# Refining a minibinder against an LTXXQ motif family protein

A tyrosine stood out on one helix of the target, an LTXXQ motif family protein from Burkholderiaceae, offering a binder both an aromatic face and a hydroxyl group. Around it lay a mostly helical site of nonpolar and basic side chains. All structures and binding effects described here were computed, and none was measured.

Target sequence: MKKTLVILACAFAANGVFAQASAPAAAPTPASPAAKHEARIEDRISYLHKQLKITPAQEDQWKTFADAMRDDGETMGQLYEQRIKNASTQSAIDNMQDYANLTQAHADGIKKILAAFQPLYNSFTPEQKKLADDTFRERMGPREHRGAHAKSQK

Starting minibinder: SLEEEVLEALSEFFDFIEEYAEEYGEDGYLSDADLEEAFEEAYEVQKDNYSPKTMDLLEEFFEFLFHQ

Here is the predicted structure of the unmutated complex.
Amino acid sequence: MKKTLVILACAFAANGVFAQASAPAAAPTPASPAAKHEARIEDRISYLHKQLKITPAQEDQWKTFADAMRDDGETMGQLYEQRIKNASTQSAIDNMQDYANLTQAHADGIKKILAAFQPLYNSFTPEQKKLADDTFRERMGPREHRGAHAKSQK
Amino acid sequence: SLEEEVLEALSEFFDFIEEYAEEYGEDGYLSDADLEEAFEEAYEVQKDNYSPKTMDLLEEFFEFLFHQ
Repeated sequence: MKKTLVILACAFAANGVFAQASAPAAAPTPASPAAKHEARIEDRISYLHKQLKITPAQEDQWKTFADAMRDDGETMGQLYEQRIKNASTQSAIDNMQDYANLTQAHADGIKKILAAFQPLYNSFTPEQKKLADDTFRERMGPREHRGAHAKSQK
Repeated sequence: SLEEEVLEALSEFFDFIEEYAEEYGEDGYLSDADLEEAFEEAYEVQKDNYSPKTMDLLEEFFEFLFHQ
């Protein structure tokens, strides 16, 4: 906690500049699972920007989509941190409520991402639509294989 | 405590993913299919080191947070 606060204070002092902040400063010690998840979301945003060949004319719509992904990542990470903290002490009712809350937040986040993606997708060339369709088809692979067994087939 | 064990398991999982992405990723990024493979391998390594409850929570984390 104290180490993280010191790092955040340095980042706040660098307000209005890049997070690298002139930086010879050492990278922060990796933080909570939620923070690592948010970092992974940024990596996915960067990957998709490149993969879908986003053009300068599309950058405003891209930002709206990327922000929706960030918001979802932050919300889900925070909810899952609470689930981990509560796991050893929650009643059956509390557990079912937390699971229902996670499920609802996941669905809501997906809907917001879709709403942001739709105008971006409509702006795509046919080549970009094919790239998007191929990319997201891979992401949406057979749900029953993963959801039903909690582990993959060999 | 359970919380501490889950956080440790998640930290180990993220380290595994980073190493997996370095070896098999494209510019350090894993496709969704490769990420599923990475999770499967990490799960097999970690399941003998952590409680069943910890592994259940690790799986939930992966299902909810990596399939957005």

In the starting model, the binder's first helix ran past target P33, K36 and I84, its second met target R44 and R139, and its third lay against target M76 and Y80. Every substitution below was made in the binder, on the best design so far.

## 1. F64L

With F64L present, the binder's predicted hold on the target stayed about the same. On the third helix, phenylalanine had nestled among target M76, Y99, T103 and H106, whereas leucine reached only L102. The binder shifted and its E60 gained a hydrogen bond to target Y80, perhaps compensating. The starting design was retained.

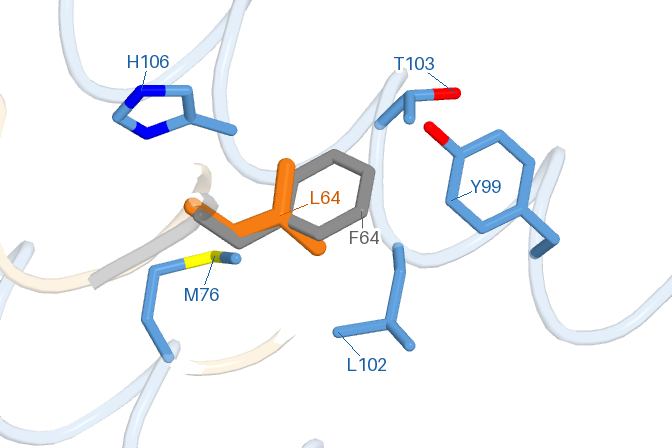
F64L near target M76, Y99, L102, T103 and H106, with the old side chain gray, the new one orange and target residues blue. Here and below, any dashes link polar atoms that lie close in one sampled model; the discussion ignores those that don't recur across predictions.

## 2. K53Q and F61Y

Binding-wise, the K53Q and F61Y variant was predicted to be improved, and both substitutions were carried forward. Both lay on the third helix. Position 53 made no lasting contact before or after, while the ring at 61 kept target Y80 but left P33 as the binder moved. These contacts did not explain the gain.

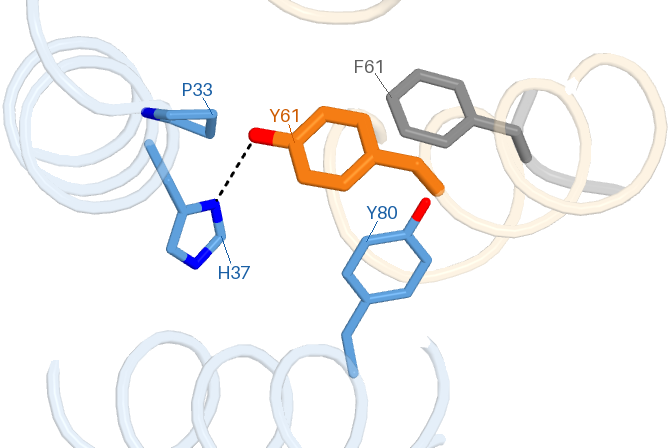
F61Y with target P33, H37 and Y80.

## 3. E60K and Q68I

With E60K and Q68I in place, the binder was expected to bind far worse, and the pair was discarded. Binder E60 had formed a salt bridge with target R83, which lysine, being positive itself, could not replace. At the C-terminus, isoleucine lost a backbone hydrogen bond to target R139, made one to R44, and leaned on D72 and H106. The charge reversal was a plausible cause, though not isolated.

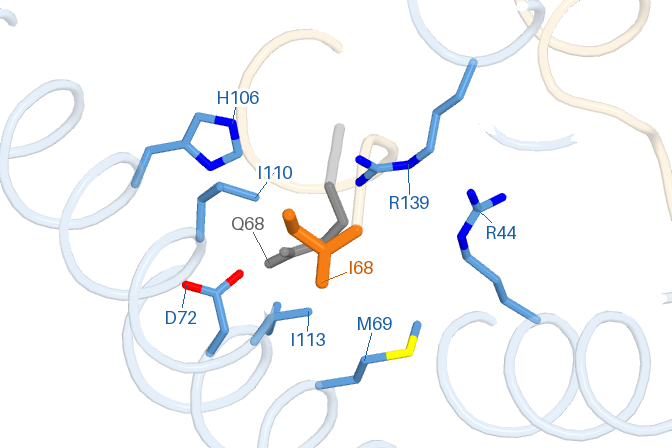
Q68I with target R44, D72, H106 and R139.

## 4. E36D

Once E36D was introduced, the predicted hold tightened, giving a new best design so far. On the second helix, glutamate had only grazed target R146, and the shorter aspartate only grazed M140. The benefit may have come from repositioning, which brought binder V6 against target Y80 and binder E59 against target R146.

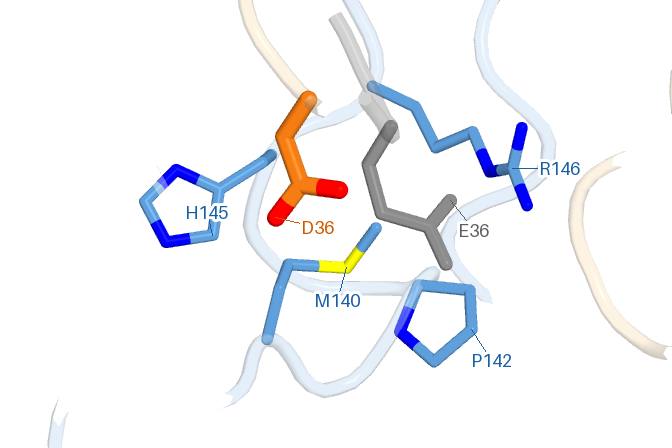
E36D with target M140 and R146.

## 5. D36I

The D36I variant showed impaired binding in the prediction, so aspartate stayed. Isoleucine rested against target P142, but the binder shifted, separating its V6 from target Y80 and its F14 from target H37. A short acid may suit this arginine-rich neighborhood better than a branched hydrocarbon.

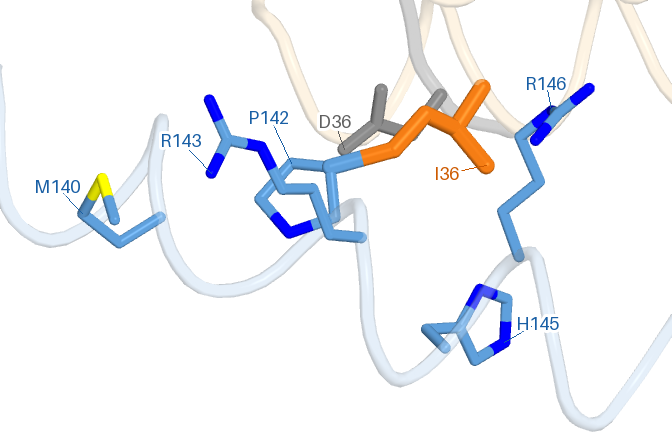
D36I with target M140, P142 and R143.

## 6. F14H and Q53R

With F14H and Q53R in place, the modelled binder bound better, and both were kept. On the first helix, histidine preserved phenylalanine's contacts with target P33 and K36 but not H37. Arginine at 53 reached far enough to hydrogen-bond with target N95, despite approaching the positive R83. Backbone hydrogen bonds also appeared from binder L65 to target H37 and from binder Q68 to target R44. Neither substitution could be credited alone.

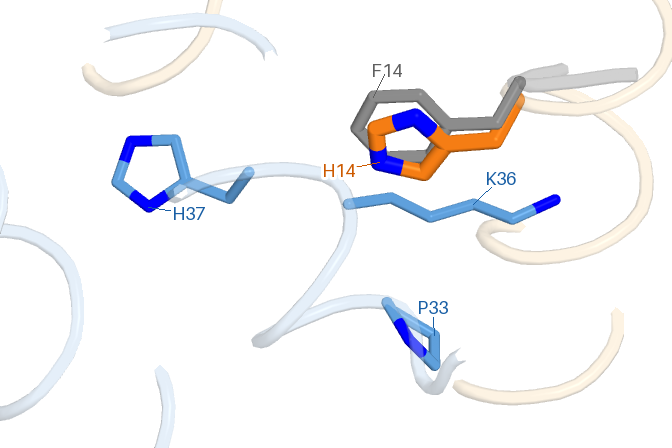
F14H with target P33, K36 and H37.

## 7. Q68I

With Q68I as the only change, the predicted hold stayed much the same, and glutamine was retained. The bond to target R44 survived, since it used the backbone, and isoleucine added contact with D72 and I113. This tolerance pointed toward E60K as the problem in variant 3, although the background had since changed.

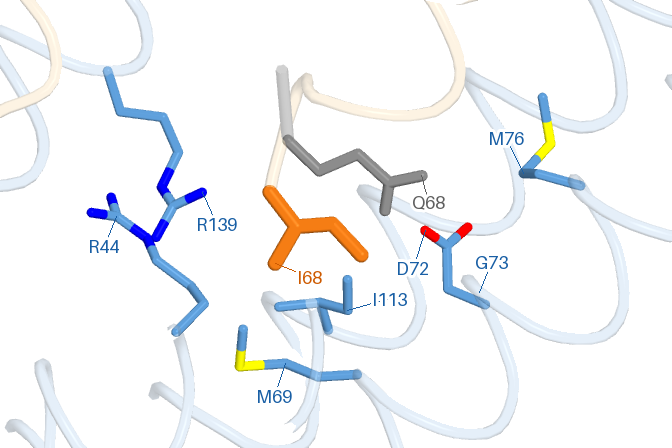
Q68I with target R44, D72 and I113.

## 8. H14S and E41W

For the H14S and E41W variant, computed binding was severely impaired, and both were dropped. Small serine kept target K36 but lost P33, and binder D15 lost its salt bridge to that lysine. Position 41, on the second helix, had no stable contact either way. Losing the ring at 14 was a likely cost, but an indirect effect of tryptophan remained possible.

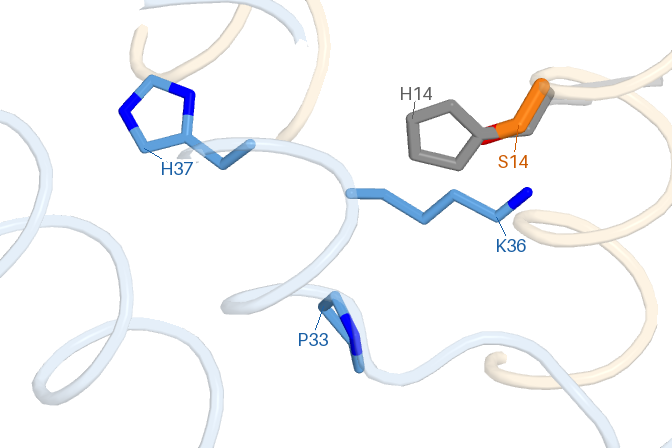
H14S with target P33, K36 and H37.

## 9. E3Y and H14Y

Carrying E3Y and H14Y, the binder was expected to bind worse, so neither was kept. Early in the first helix, tyrosine still lay against target I84 and K85, but traded glutamate's salt bridge to K85 for a hydrogen bond to E81. Tyrosine at 14 reached the same target residues as histidine. The lost charge pair may have mattered, as may binder L65's lost backbone bond to target H37.

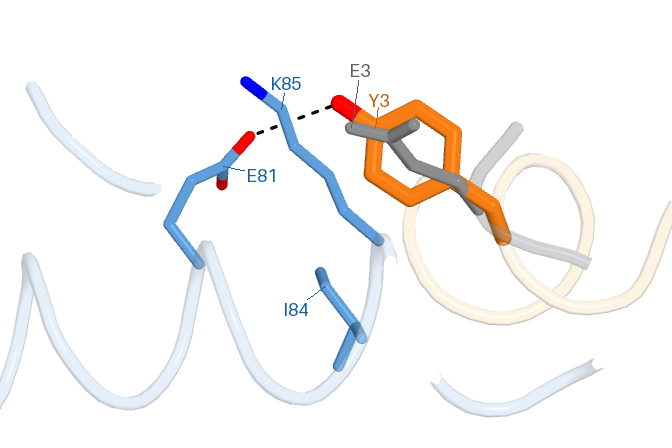
E3Y with target E81, I84 and K85.

## 10. S1D and R53Y

When S1D and R53Y were present, the predicted hold loosened sharply, and the variant was set aside. The N-terminal residue made no persistent contact in either form. Tyrosine at 53 settled against target A87 and gave up the hydrogen bond to N95, while binder E3 lost its bridge to target K85. Those polar links may have been worth more than the new contacts.

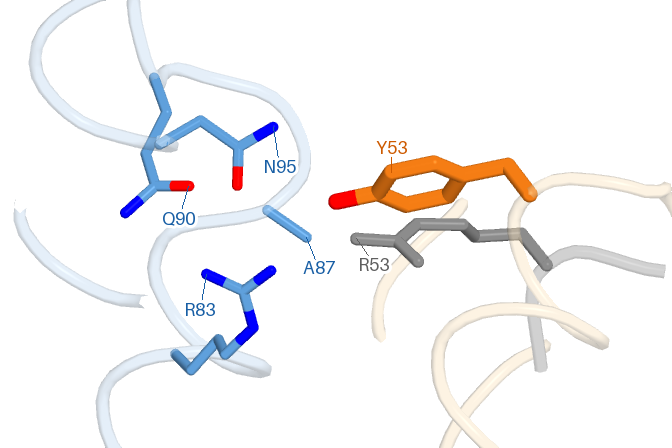
R53Y with target R83, A87 and N95.

## 11. E3A and S11I

Binding of the E3A and S11I variant was predicted to be impaired, and it was not pursued. Alanine kept target I84 but lost K85. Farther along the first helix, isoleucine pressed against target A31 and P33, where serine had only brushed P33, and binder H14 lost that proline. As in variant 9, removing the acid at 3 accompanied a decline without being tested alone.

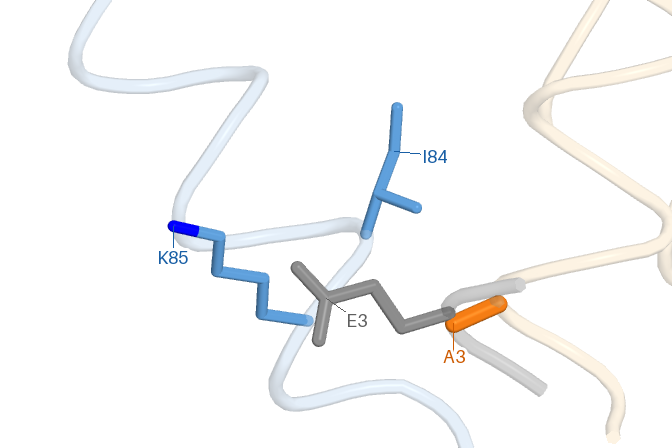
E3A with target I84 and K85.

## 12. E12D

With E12D in place, the modelled binder bound about equally well, and E12 remained. Neither acid at this first-helix position engaged the target consistently. Shortening it preserved the charge, and small contact changes elsewhere apparently balanced out.

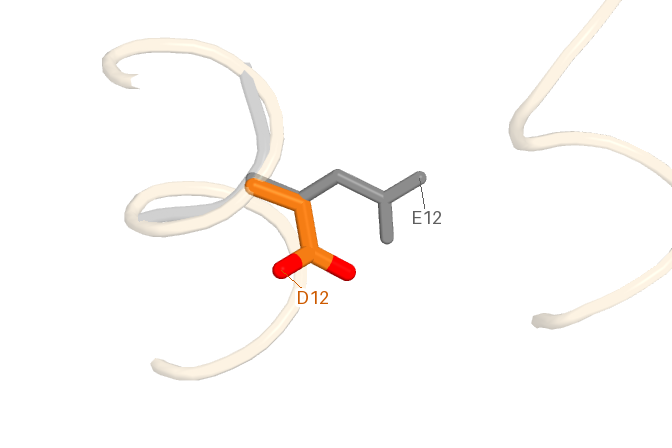
E12D, with no target residue close enough to be drawn.

## 13. F64M and L65Y

With F64M and L65Y together, the predicted hold weakened greatly, and both were rejected. Flexible methionine kept target M76, T103 and H106 but lost Y99 and L102. Next door, tyrosine kept target H37 and M76 but exchanged Y80 for G77. Both thus surrendered contact with a target tyrosine, suggesting that the original shapes fitted this nonpolar patch better.

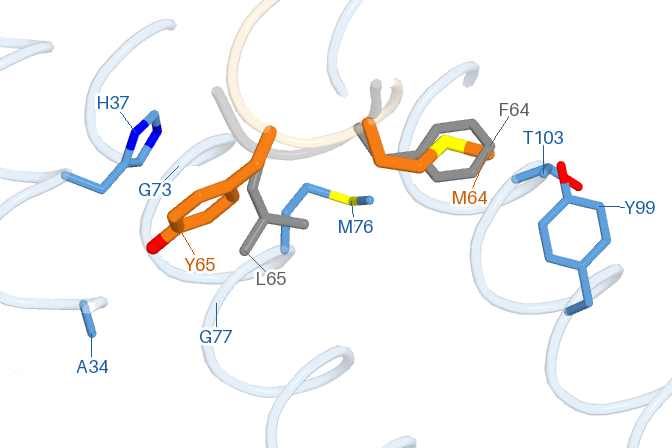
F64M and L65Y with target H37, M76, G77, Y99 and T103.

## 14. L2T

The L2T variant was essentially unchanged in predicted binding, and leucine stayed. At the start of the first helix, the smaller, more polar threonine held on to target A87 but not S88. This edge of the interface seemed undemanding.

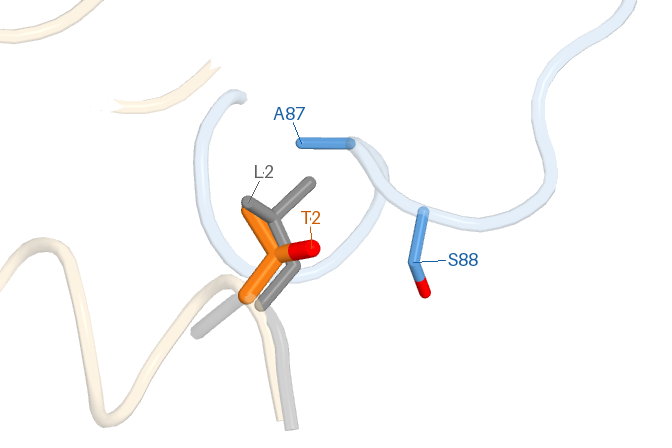
L2T with target A87 and S88.

## 15. E18K

With E18K in place, the binder was expected to bind about the same, so the substitution was not adopted. Glutamate on the first helix had paired with target K36, whereas lysine found no regular partner. Binder S11 gained a hydrogen bond to that target lysine, possibly cushioning the loss.

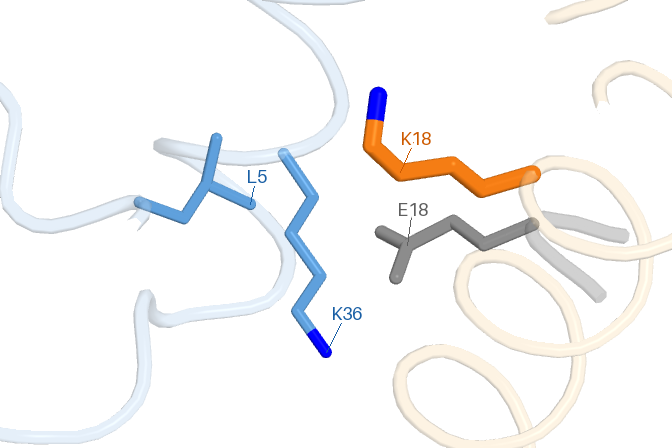
E18K with target K36.

## 16. F64L

When F64L was tried on this later background, the predicted hold loosened, and phenylalanine stayed. Leucine touched target L102 and H106 but lost M76, Y99 and T103, and binder E3 and E18 lost their salt bridges. Since variant 1 had tolerated the same swap, the ring's value apparently depended on how the rest of the binder sat.

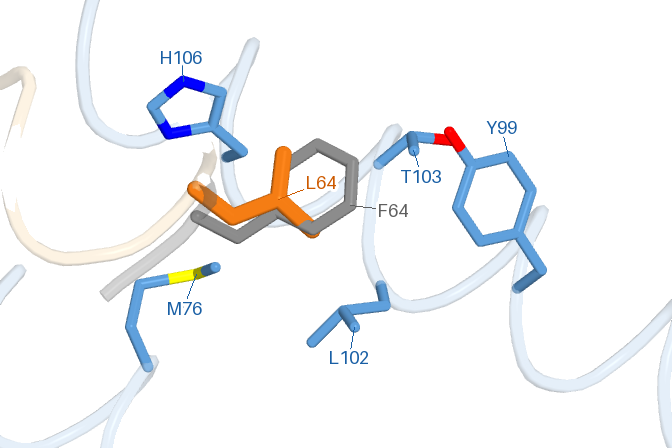
F64L with target M76, Y99, L102, T103 and H106.

## 17. E12R and L57V

The E12R and L57V variant was far worse in computed binding and was abandoned. Position 12 still had no firm contact. On the third helix, leucine had lain against target R83, with a backbone hydrogen bond to Y80, while valine merely skimmed Y80. Valine's shorter reach and poorer helix-forming tendency could explain this, though the charge reversal at 12 might have contributed.

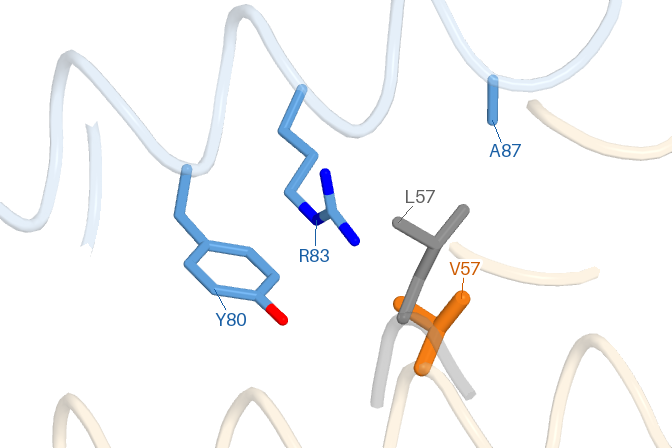
L57V with target Y80, R83 and A87.

## 18. H14W

With H14W in place, the binder was predicted to bind better and became the best design so far. Tryptophan kept target P33 and K36 and extended to H37 and R40, beyond the reach of serine, histidine or tyrosine here. Its broad double ring probably helped by covering more surface, and such rings generally sit well against basic side chains.

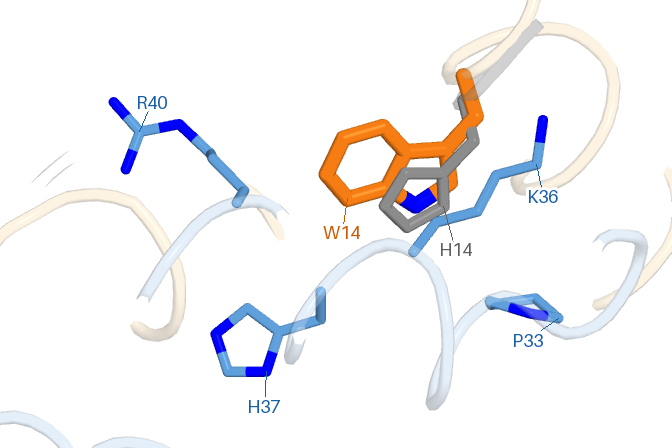
H14W with target P33, K36, H37 and R40.

## 19. H67R

Once H67R was present, the predicted hold slackened, and histidine was retained. In the binder's tail, histidine had rested on target R139 and made a backbone hydrogen bond to H106. Arginine instead bonded to the backbone of target G141, close to the positive R143. Binder E59 and E63 gained salt bridges to that arginine, apparently too little to offset the lost contacts.

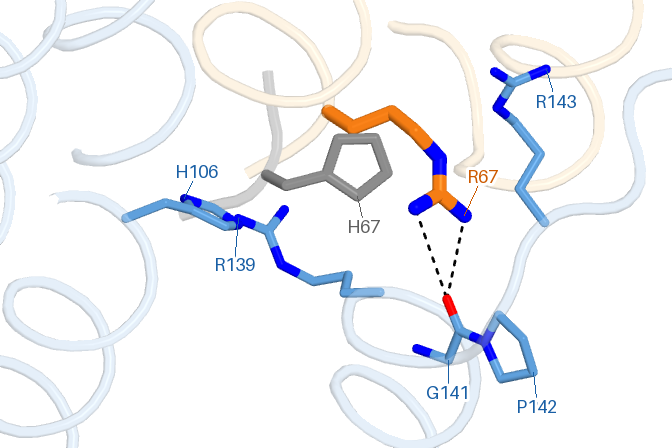
H67R with target H106, R139, G141 and R143.

## The resulting design

Variant 18 was the best overall, differing from the start by F14W, E36D, K53R and F61Y. Its predicted binding was far better than the starting design's, and its interface was modelled with confidence.

Final sequence: SLEEEVLEALSEFWDFIEEYAEEYGEDGYLSDADLDEAFEEAYEVQKDNYSPRTMDLLEEYFEFLFHQ

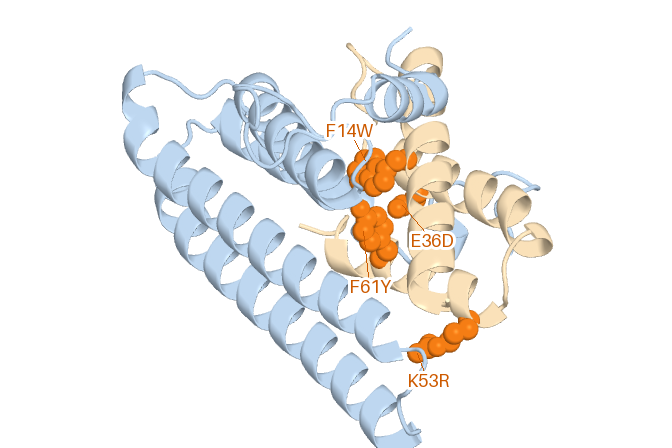
The whole final complex, with the target pale blue, the binder pale orange and side chains that differ from the start as orange spheres.

## What the target wanted

The predictions favored a nonpolar core: tryptophan at binder 14 across target P33, K36, H37 and R40, and phenylalanine at 64 among target M76, Y99, L102, T103 and H106. Binder L57, Y61 and L65 gathered around target Y80, though their individual contributions were not isolated.

Around that core, the models favored aspartate at 36, which paired with target R139 in the final complex, and histidine at 67. Evidence from paired substitutions also supported glutamates at 3 and 60, facing target K85 and R83, and arginine at 53, reaching target N95. Binder Y29 and D32 engaged target R44 but went untested.

Positions 2, 12, 18 and 68 tolerated the single substitutions tried. The predictions argued against isoleucine at 36, arginine at 67 and a smaller side chain at 64 in the refined design. More tentatively, they discouraged shrinking 14 to serine or 57 to valine, enlarging 65, and removing the acids at 3 and 60.